# Reading an Interface: a Nanobody on a MORN Repeat Variant

Along one strand of this target, two aspartates sit with a single tyrosine between them, putting a small patch of negative charge in the middle of the binding site. A binder that settles here has to answer that charge, and also suit the greasy and the positively charged residues around it.

The target is a MORN repeat variant from *Methylomagnum ishizawai*, and the binder is a nanobody. Every structure here is a computed model, and every effect on binding comes from a calculated interface score, not from an experiment.

Target sequence: MRKKLANITMLLGLMLALPVRAEIWVCDYDGSWSTFGSNNKGKFTWNVFWKSKAGAGWEINGEYTDRYGRSLLDGNCNDHTCKLTQVYHSGELNGKQYFWKGNYTDETIGNAKTVNRFEGTWGATPSAGDGLWRAVATCVRK

Starting nanobody: DVQLQASGGGSVQAGGSLRLSCVASQNVSSFALVGWYRQVPGSQRERVALILGDVIKYAGSVEGRFTISRDNAKNSIYLQMNNLKPEDSAVYYCRAMREGSYWGQGTQVTVSS

In silico complex, binder last:
């Protein structure tokens, strides 16, 4: 993802804050996670909408699948850093919640296309201290 | 809001072909991602093929045998499956993503040895 263009205009006296149009990107991630001190690891897919927020922030909402089931993996990003919450809604971990932190980079590879890469940590508590994750996607702007 | 109707499944012998179709109730060109997924009982739904903008991606196990396509005039997404193998047996689901995700009801593919 690249920083969005924002058209914010403030006029003295009759100041109107023009709303920032949401910029939307759709990404298809392939990823993996591992667990500290264990051979417990896995692969996942994650399909994500990135919606721009005022300023340089992003809200992300995604559908995630690994061997334990399907889950929502959603959160917010600022300055290429994201905090995410995962909640399983199927499979043997249905109802379980996990927390993910990650940093991303992106590279423009075409008109309205990027490669987006994550690296980070995950865990059963908000500290996200139980393991590592990484993912890569091709993303297109909507 | 968006309805997806999958069809074209059936039984074939190994080496055979099937073509899956998925008809959308709304303009299929408006979706940033369209694709096909499959699921066998007891396993997770897995990605088979997708179109993301002008990028096409396949699972490694089907590359060279399966072809995804989209027909915007017919609001349809297709999966041409050639040289089918018993391990391709699954329920196949079409998917379309915009500001949310929409799934078809699934169509069964069964490949006999």
């Amino acid at each position: 993802m690249r920083k969005k263009l924002a058209n914010i205009t403030m006029l003295l006296g009759l100041m109107l804050a023009l709303p920032v149009r949401a910029e939307i990107w759709v990404c298809d991630y392939d990823g993996s996670w591992s667990t500290f001190g264990s051979n417990n690891k896995g692969k996942f897919t994650w399909n994500v909408f990135w919606k721009s927020k005022a300023g340089a922030g992003w809200e992300i909402n995604g559908e995630y699948t690994d061997r334990y089931g399907r889950s929502l993996l959603d959160g917010n990003c600022n300055d290429h850093t994201c905090k995410l919450t995962q909640v399983y809604h199927s499979g043997e971990l249905n109802g379980k919640q996990y927390f993910w932190k990650g940093n991303y980079t992106d590279e423009t590879i075409g008109n309205a296309k990027t490669v987006n890469r994550f690296e980070g940590t995950w865990g059963a508590t908000p500290s996200a201290g139980d393991g590592l994750w990484r993912a890569v996607a091709t993303c297109v702007r909507k | 809001d968006v309805q997806l109707q999958a069809s074209g499944g059936g039984s074939v012998q190994a080496g055979g072909s099937l073509r899956l179709s998925c008809v959308a109730s709304q303009n299929v060109s408006s979706f940033a991602l369209v694709g096909w997924y499959r699921q066998v009982p007891g396993s997770q739904r897995e990605r088979v093929a997708l179109i993301l903008g002008d990028v096409i991606k396949y699972a490694g196990s089907v590359e060279g045998r399966f072809t995804i396509s989209r027909d915007n005039a017919k609001n349809s997404i297709y999966l041409q499956m050639n040289n089918l193998k018993p391990e391709d047996s699954a329920v196949y689901y079409c998917r379309a993503m915009r500001e949310g995700s929409y799934w078809g009801q699934g169509t069964q593919v069964t490949v006999s040895s």

The two aspartates are D28 and D30 of the target. In the starting model, the binder's R47 and K57 form salt bridges with both. Nearby, binder L52 packs on target V26, T138 and V140, and binder R95 pairs with target E63.

Each design below changes the incumbent, meaning the best design so far. Try to guess each answer before reading on.

## 1. D54Y

D54 lies in the binder's CDR2, where its negative charge forms a salt bridge with target K113. The substitution puts a large, neutral aromatic there. Would D54Y help or hurt the interaction with the target?

Result: Neither, really; predicted binding stays about the same, and the starting design remains the incumbent. Y54 now packs against K113. That contact may roughly make up for the lost charge pairing.

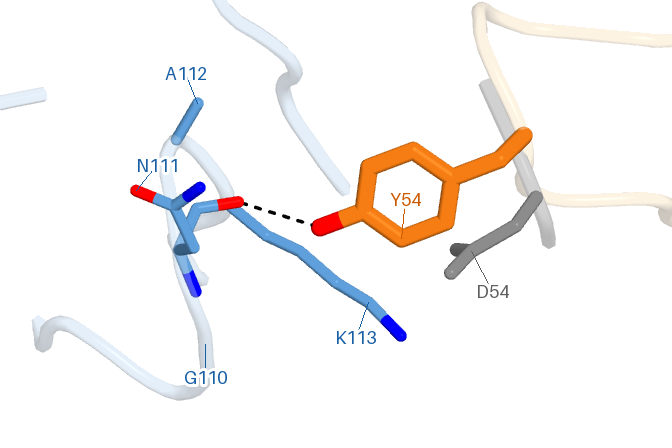
Close-up of D54Y beside target residues G110, N111, A112 and K113, with the old side chain in gray, the new one in orange and the target in blue. Only one of the repeated predictions is pictured each time, with dashes for its possible hydrogen bonds; only those that persist from model to model count as bonds in the text.

## 2. S101Y

S101 sits in CDR3, a small side chain that only just reaches target E63. Does the S101Y variant lose or gain affinity relative to the incumbent?

Result: It gains affinity, by prediction, and becomes the new incumbent. Y101 packs on target F49, N61, G62 and E63, and its side chain hydrogen-bonds to the backbone of N61 and G62. Binder W103 also picks up a hydrogen bond to E63. A likely reason is that tyrosine is big enough to cover a surface serine could not reach, and still has a polar group to offer.

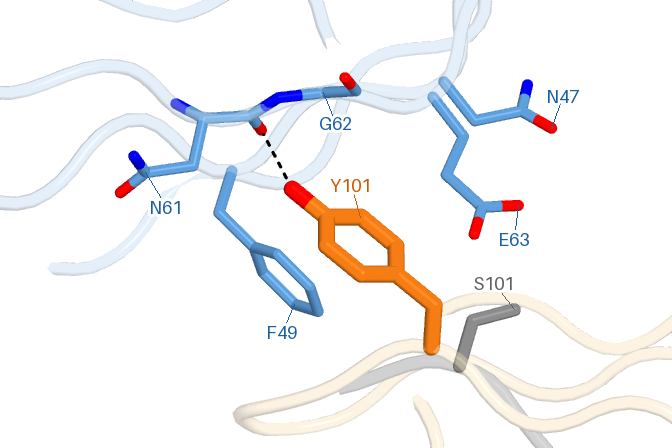
Close-up of S101Y with target residues N47, F49, N61, G62 and E63.

## 3. E99Q

E99, also in CDR3, forms a salt bridge with target K142 in the incumbent. Glutamine is almost the same size but carries no charge. How would E99Q change the interaction with the target?

Result: It would weaken it greatly, according to the model, so the incumbent stays. No trustworthy placement emerges for this variant, so its new contacts can't be read. Losing the negative charge opposite a lysine is the probable cause, since so little else about the side chain changes.

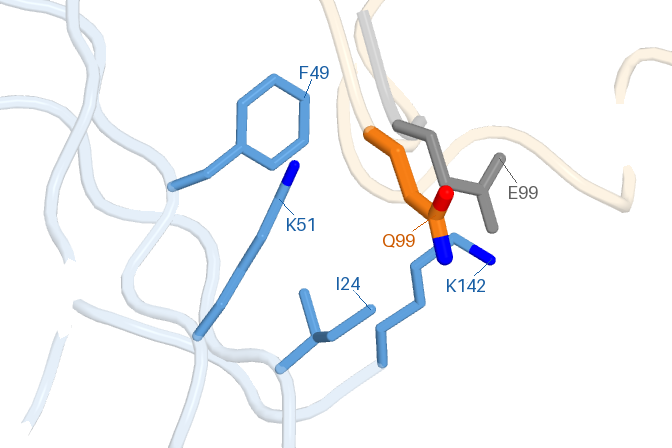
Close-up of E99Q, laid onto the earlier design's pose, with target residues I24, F49, K51 and K142.

## 4. R98Y

Next door in CDR3, R98 makes only light contact with target F49 and K142. The substitution trades a positive charge for a neutral aromatic. Is R98Y bad news for binding?

Result: No, good news: predicted binding rises, and R98Y joins S101Y in the new incumbent. The listed contacts hardly explain it, because Y98 touches the same two residues just as lightly. One possibility is that removing a positive charge near K142 eases a repulsion.

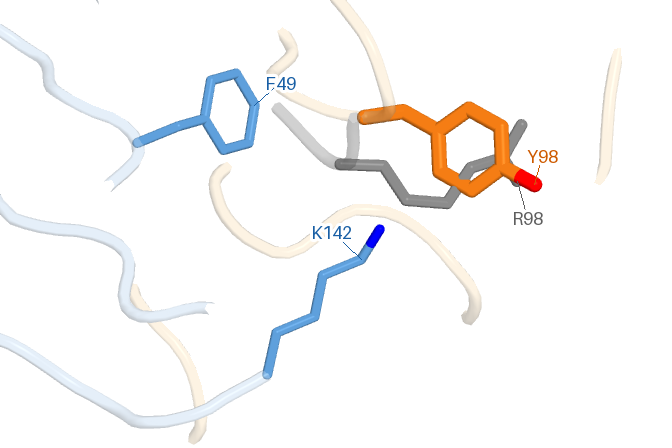
Close-up of R98Y with target residues F49 and K142.

## 5. E99I

Back to E99, which in this incumbent sits lightly against target F49 and K142. This time the replacement is greasy and branched. Suppose we were tempted to drop E99I from the panel: would that mean missing a better binder?

Result: No, drop it; predicted binding declines sharply, and the incumbent holds. The model again fails to commit to a pose. Isoleucine, like glutamine, has no negative charge to set against the nearby lysine, which may be what both variants lack.

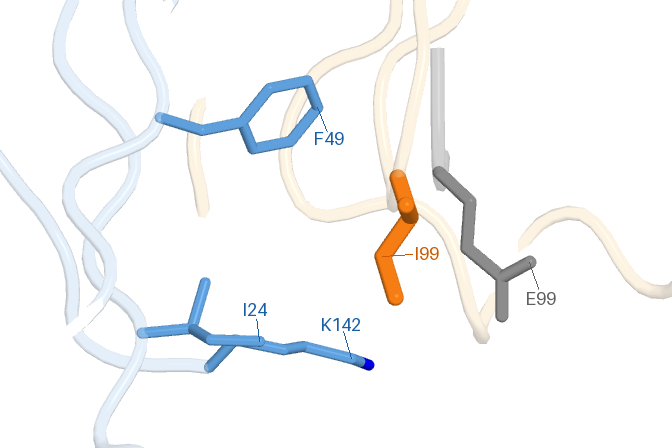
Close-up of E99I with target residues I24, F49 and K142.

## 6. L33G

L33 is in CDR1, lightly touching target V26, D28 and N47. Glycine removes the side chain altogether. Would L33G help or hurt the interaction with the target?

Result: Hurt, and badly, in the prediction; the incumbent is unchanged. With no reliable pose, the new contacts are unknown. The loss of a greasy side chain at the interface is a reasonable suspect, even though its contacts were light.

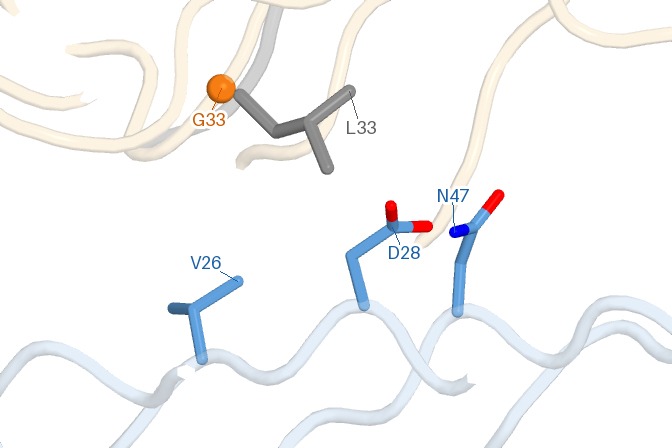
Close-up of L33G with target residues V26, D28 and N47.

## 7. G100V

G100 lies in CDR3 between E99 and Y101, brushing target F49. Does the G100V variant lose or gain affinity relative to the incumbent?

Result: It loses affinity, by a wide margin in the model, so G100 stays. The contacts give no explanation, since V100 brushes F49 just as G100 did. Glycine allows backbone shapes that valine does not, so the cause may lie in the loop itself.

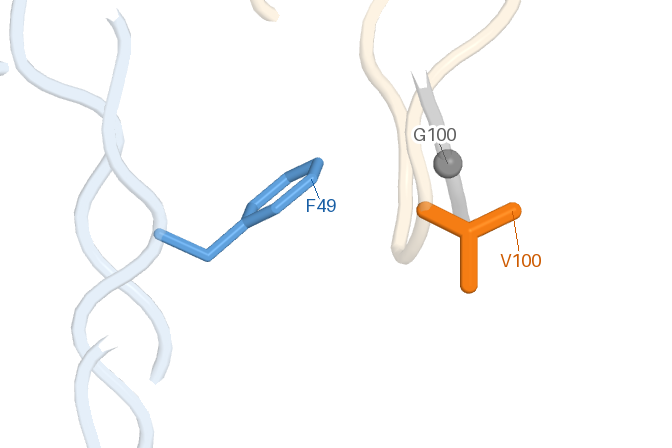
Close-up of G100V with target residue F49.

## 8. D54W

D54 still holds its salt bridge with target K113. Tryptophan is neutral and larger than the tyrosine tried here earlier. How would D54W change the interaction with the target?

Result: It would weaken it, and the predicted drop is large; the incumbent stays. The modelled pose is too uncertain to read. Lost charge alone is a poor explanation, because D54Y lost it too and scored about even, so tryptophan's extra bulk may be the problem.

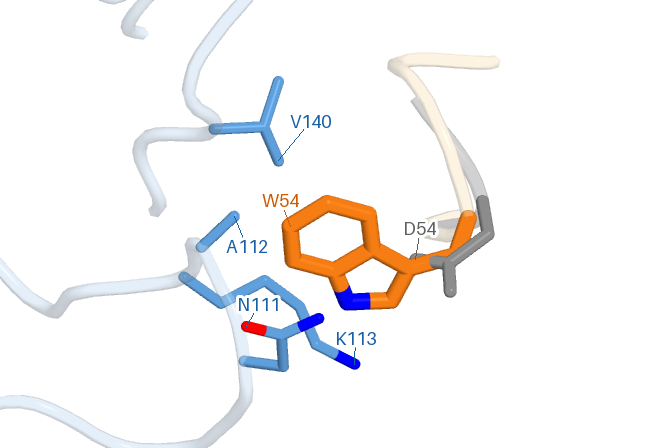
Close-up of D54W, laid onto the earlier design's pose, with target residues N111, A112, K113 and V140.

## 9. R95E

R95 in CDR3 hydrogen-bonds to target N47 and forms a salt bridge with target E63. The substitution reverses its charge. Is R95E bad news for binding?

Result: Yes, predicted binding suffers heavily, and R95 is kept. No dependable pose comes back. A glutamate here would face another glutamate, so attraction probably turns into repulsion.

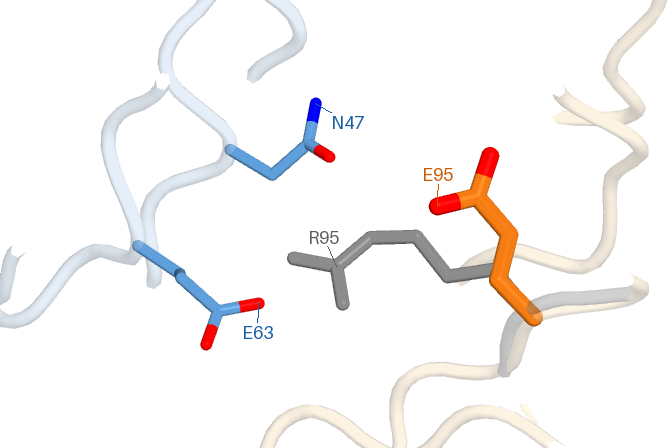
Close-up of R95E, laid onto the earlier design's pose, with target residues N47 and E63.

## 10. L33W

L33 has the same light contacts as before, with target V26, D28 and N47. Now the side chain grows instead of vanishing. If L33W were dropped from the panel, would we miss a better binder?

Result: No, drop it; the model expects much weaker binding, and the incumbent stands. Once more there is no pose to rely on. Tryptophan is greasy enough, so its size is the likelier fault: the space around position 33 may suit leucine and little larger.

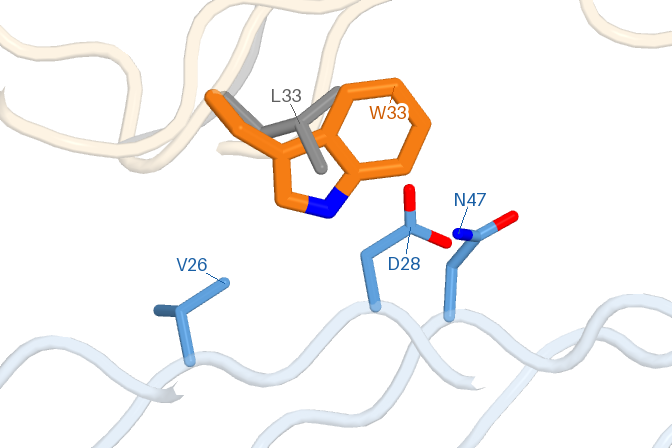
Close-up of L33W with target residues V26, D28 and N47.

## 11. A32V

Its neighbor in CDR1, A32, packs its small side chain on target V26. Valine is a modest enlargement of the same greasy kind. Would A32V help or hurt the interaction with the target?

Result: Help, by prediction; A32V is carried forward alongside S101Y and R98Y. V32 packs on both V26 and K142, and binder L33 now packs on V26 as well. The extra greasy surface against V26 is a plausible reason.

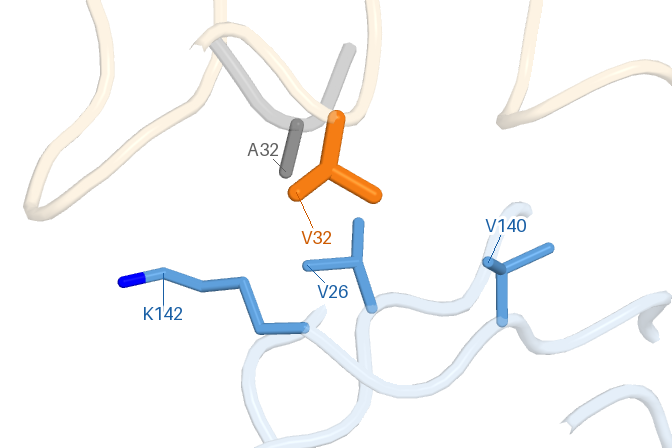
Close-up of A32V with target residues V26, V140 and K142.

## 12. Y98V

Y98, carried forward from an earlier design, now packs on target K142. Valine is smaller and has no hydroxyl. Does the Y98V variant lose or gain affinity relative to the incumbent?

Result: It loses affinity, and a great deal of it in the model, so Y98 stays. V98 only grazes F49 and K142, and binder Q44 no longer packs on target G69. A purely greasy side chain may be a poor partner for the charged lysine.

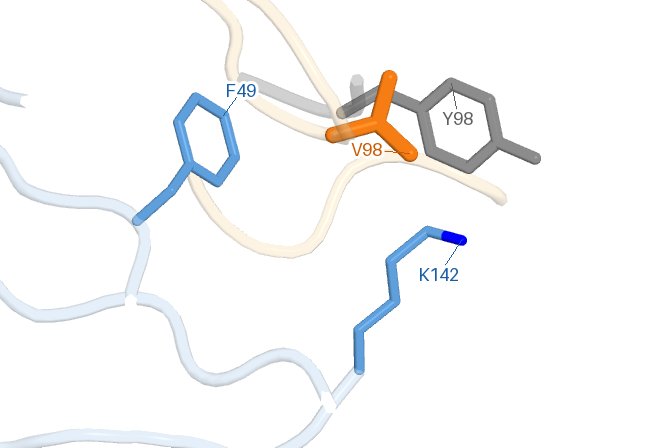
Close-up of Y98V with target residues F49 and K142.

## 13. S30D

S30 is in CDR1 but has no steady contact with the target. The substitution adds a negative charge. How would S30D change the interaction with the target?

Result: It likely wouldn't change it; the predicted score is about level, and the incumbent stays. D30 of the binder finds no steady contact either, which fits a position too far out to matter much.

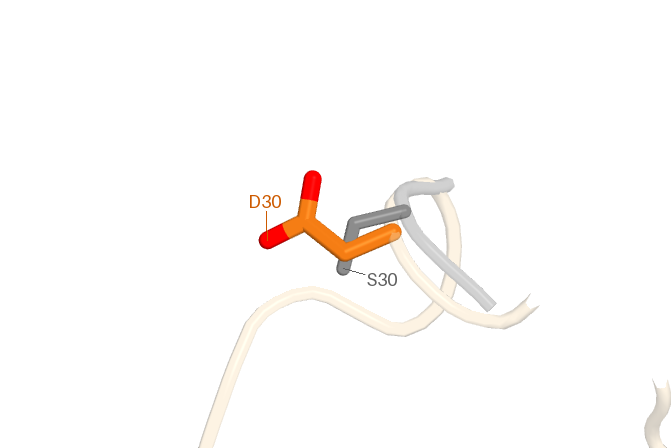
Close-up of S30D, where no target residue is close enough to be drawn.

## 14. R95E

The same substitution returns in a changed setting. R95 still has its hydrogen bond to target N47 and its salt bridge with target E63, and now packs on both residues. Is R95E bad news for binding here?

Result: Yes, predicted binding again falls far, and R95 remains. The pose is again unreliable. The improved surroundings don't rescue the reversed charge, which would still be expected to repel E63.

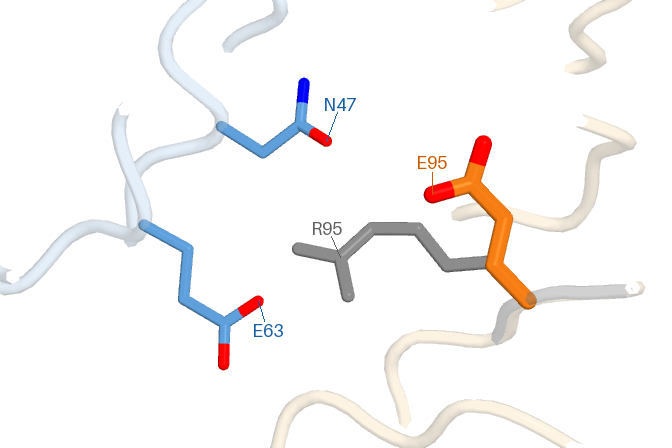
Close-up of R95E in the newer design, laid onto the earlier pose, with target residues N47 and E63.

## 15. Y98S

Y98 packs on target K142. Serine is much smaller, yet keeps a hydroxyl. If Y98S were left out of the panel, would a better binder be missed?

Result: Yes, keep it; it is predicted to bind better and becomes the incumbent, with S98 replacing Y98. S98 still packs on K142. Binder E99 gains packing on target I24 and K51 and a salt bridge with K51, while R95 stops packing on N47 and Y101 loses its hydrogen bond to the backbone of G62. The smaller side chain may give E99 room to settle, and that seems to outweigh the losses.

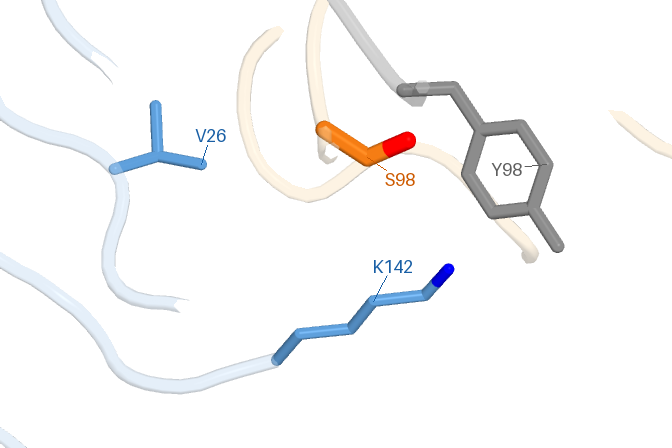
Close-up of Y98S with target residues V26 and K142.

## 16. M97Q

M97 in CDR3 packs on target V26, N47 and V48. Glutamine is similar in length but polar. Would M97Q help or hurt the interaction with the target?

Result: Hurt, severely, by the model's reckoning; M97 stays. Q97 packs only on N47. Binder S98 gains a hydrogen bond to K142, but E99 no longer packs on K51. A polar side chain is probably a poor match for the two valines.

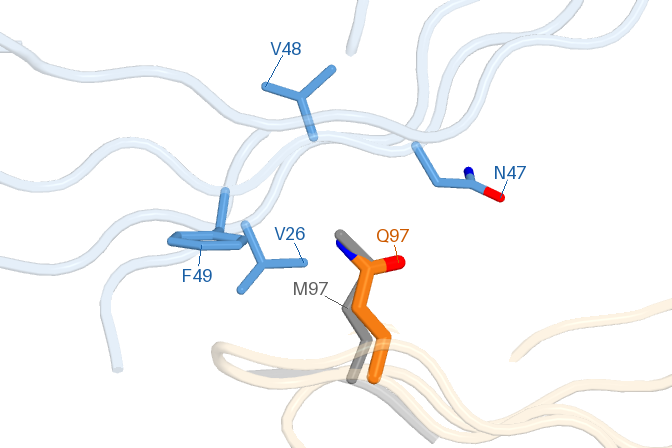
Close-up of M97Q with target residues V26, N47, V48 and F49.

## 17. L52F

L52 in CDR2 packs on target V26, T138 and V140. Phenylalanine is also greasy, but bulkier and aromatic. Does the L52F variant lose or gain affinity relative to the incumbent?

Result: It loses affinity, with a large predicted drop, and L52 is retained. F52 keeps T138 and V140 but exchanges V26 for D28. Around it, V32 stops packing on V140, and Q44 leaves T65 and G69 for D66, while Y101 gains L72. The added bulk may be disturbing neighbors that already fit.

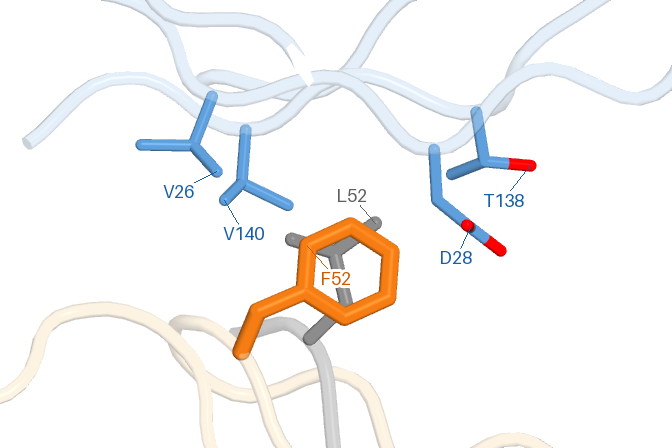
Close-up of L52F with target residues V26, D28, T138 and V140.

## The design that remains

The last incumbent differs from the starting nanobody by A32V + R98S + S101Y. It is predicted to bind far better than the start, with a confidently modelled interface.

Final nanobody: DVQLQASGGGSVQAGGSLRLSCVASQNVSSFVLVGWYRQVPGSQRERVALILGDVIKYAGSVEGRFTISRDNAKNSIYLQMNNLKPEDSAVYYCRAMSEGYYWGQGTQVTVSS

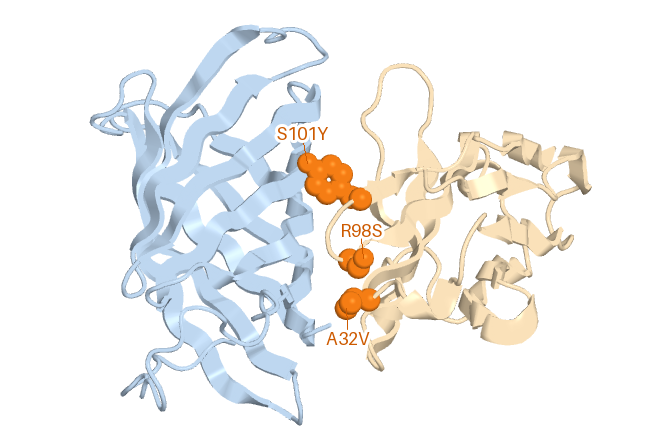
The whole final complex, with the target in pale blue, the binder in pale orange and the side chains that differ from the start as orange spheres.

## What this target wants from a binder

The predictions favor charge matched to charge. Binder position 95 needs a positive side chain for target E63, as reversing it failed in two settings. Position 99 appears to need its negative charge near target K51 and K142, since neither a neutral look-alike nor a greasy side chain would do. R47 and K57 answer D28 and D30 throughout, though neither was varied.

Around target V26, the predictions favor greasy side chains of the right size: valine at 32, leucine at 33 and 52, methionine at 97. Avoid a polar group at 97, extra bulk at 52, and either extreme of size at 33.

At position 101, a tyrosine that spreads over F49, N61 and G62 looks valuable. At 98, beside K142, serine scores best, tyrosine beats arginine, and valine is one to avoid, for reasons the contacts only partly show. Glycine at 100 is best left alone, at least in place of valine. Position 54 tolerates tyrosine in place of aspartate but not tryptophan, and position 30, out of contact, offers little to gain from an added charge.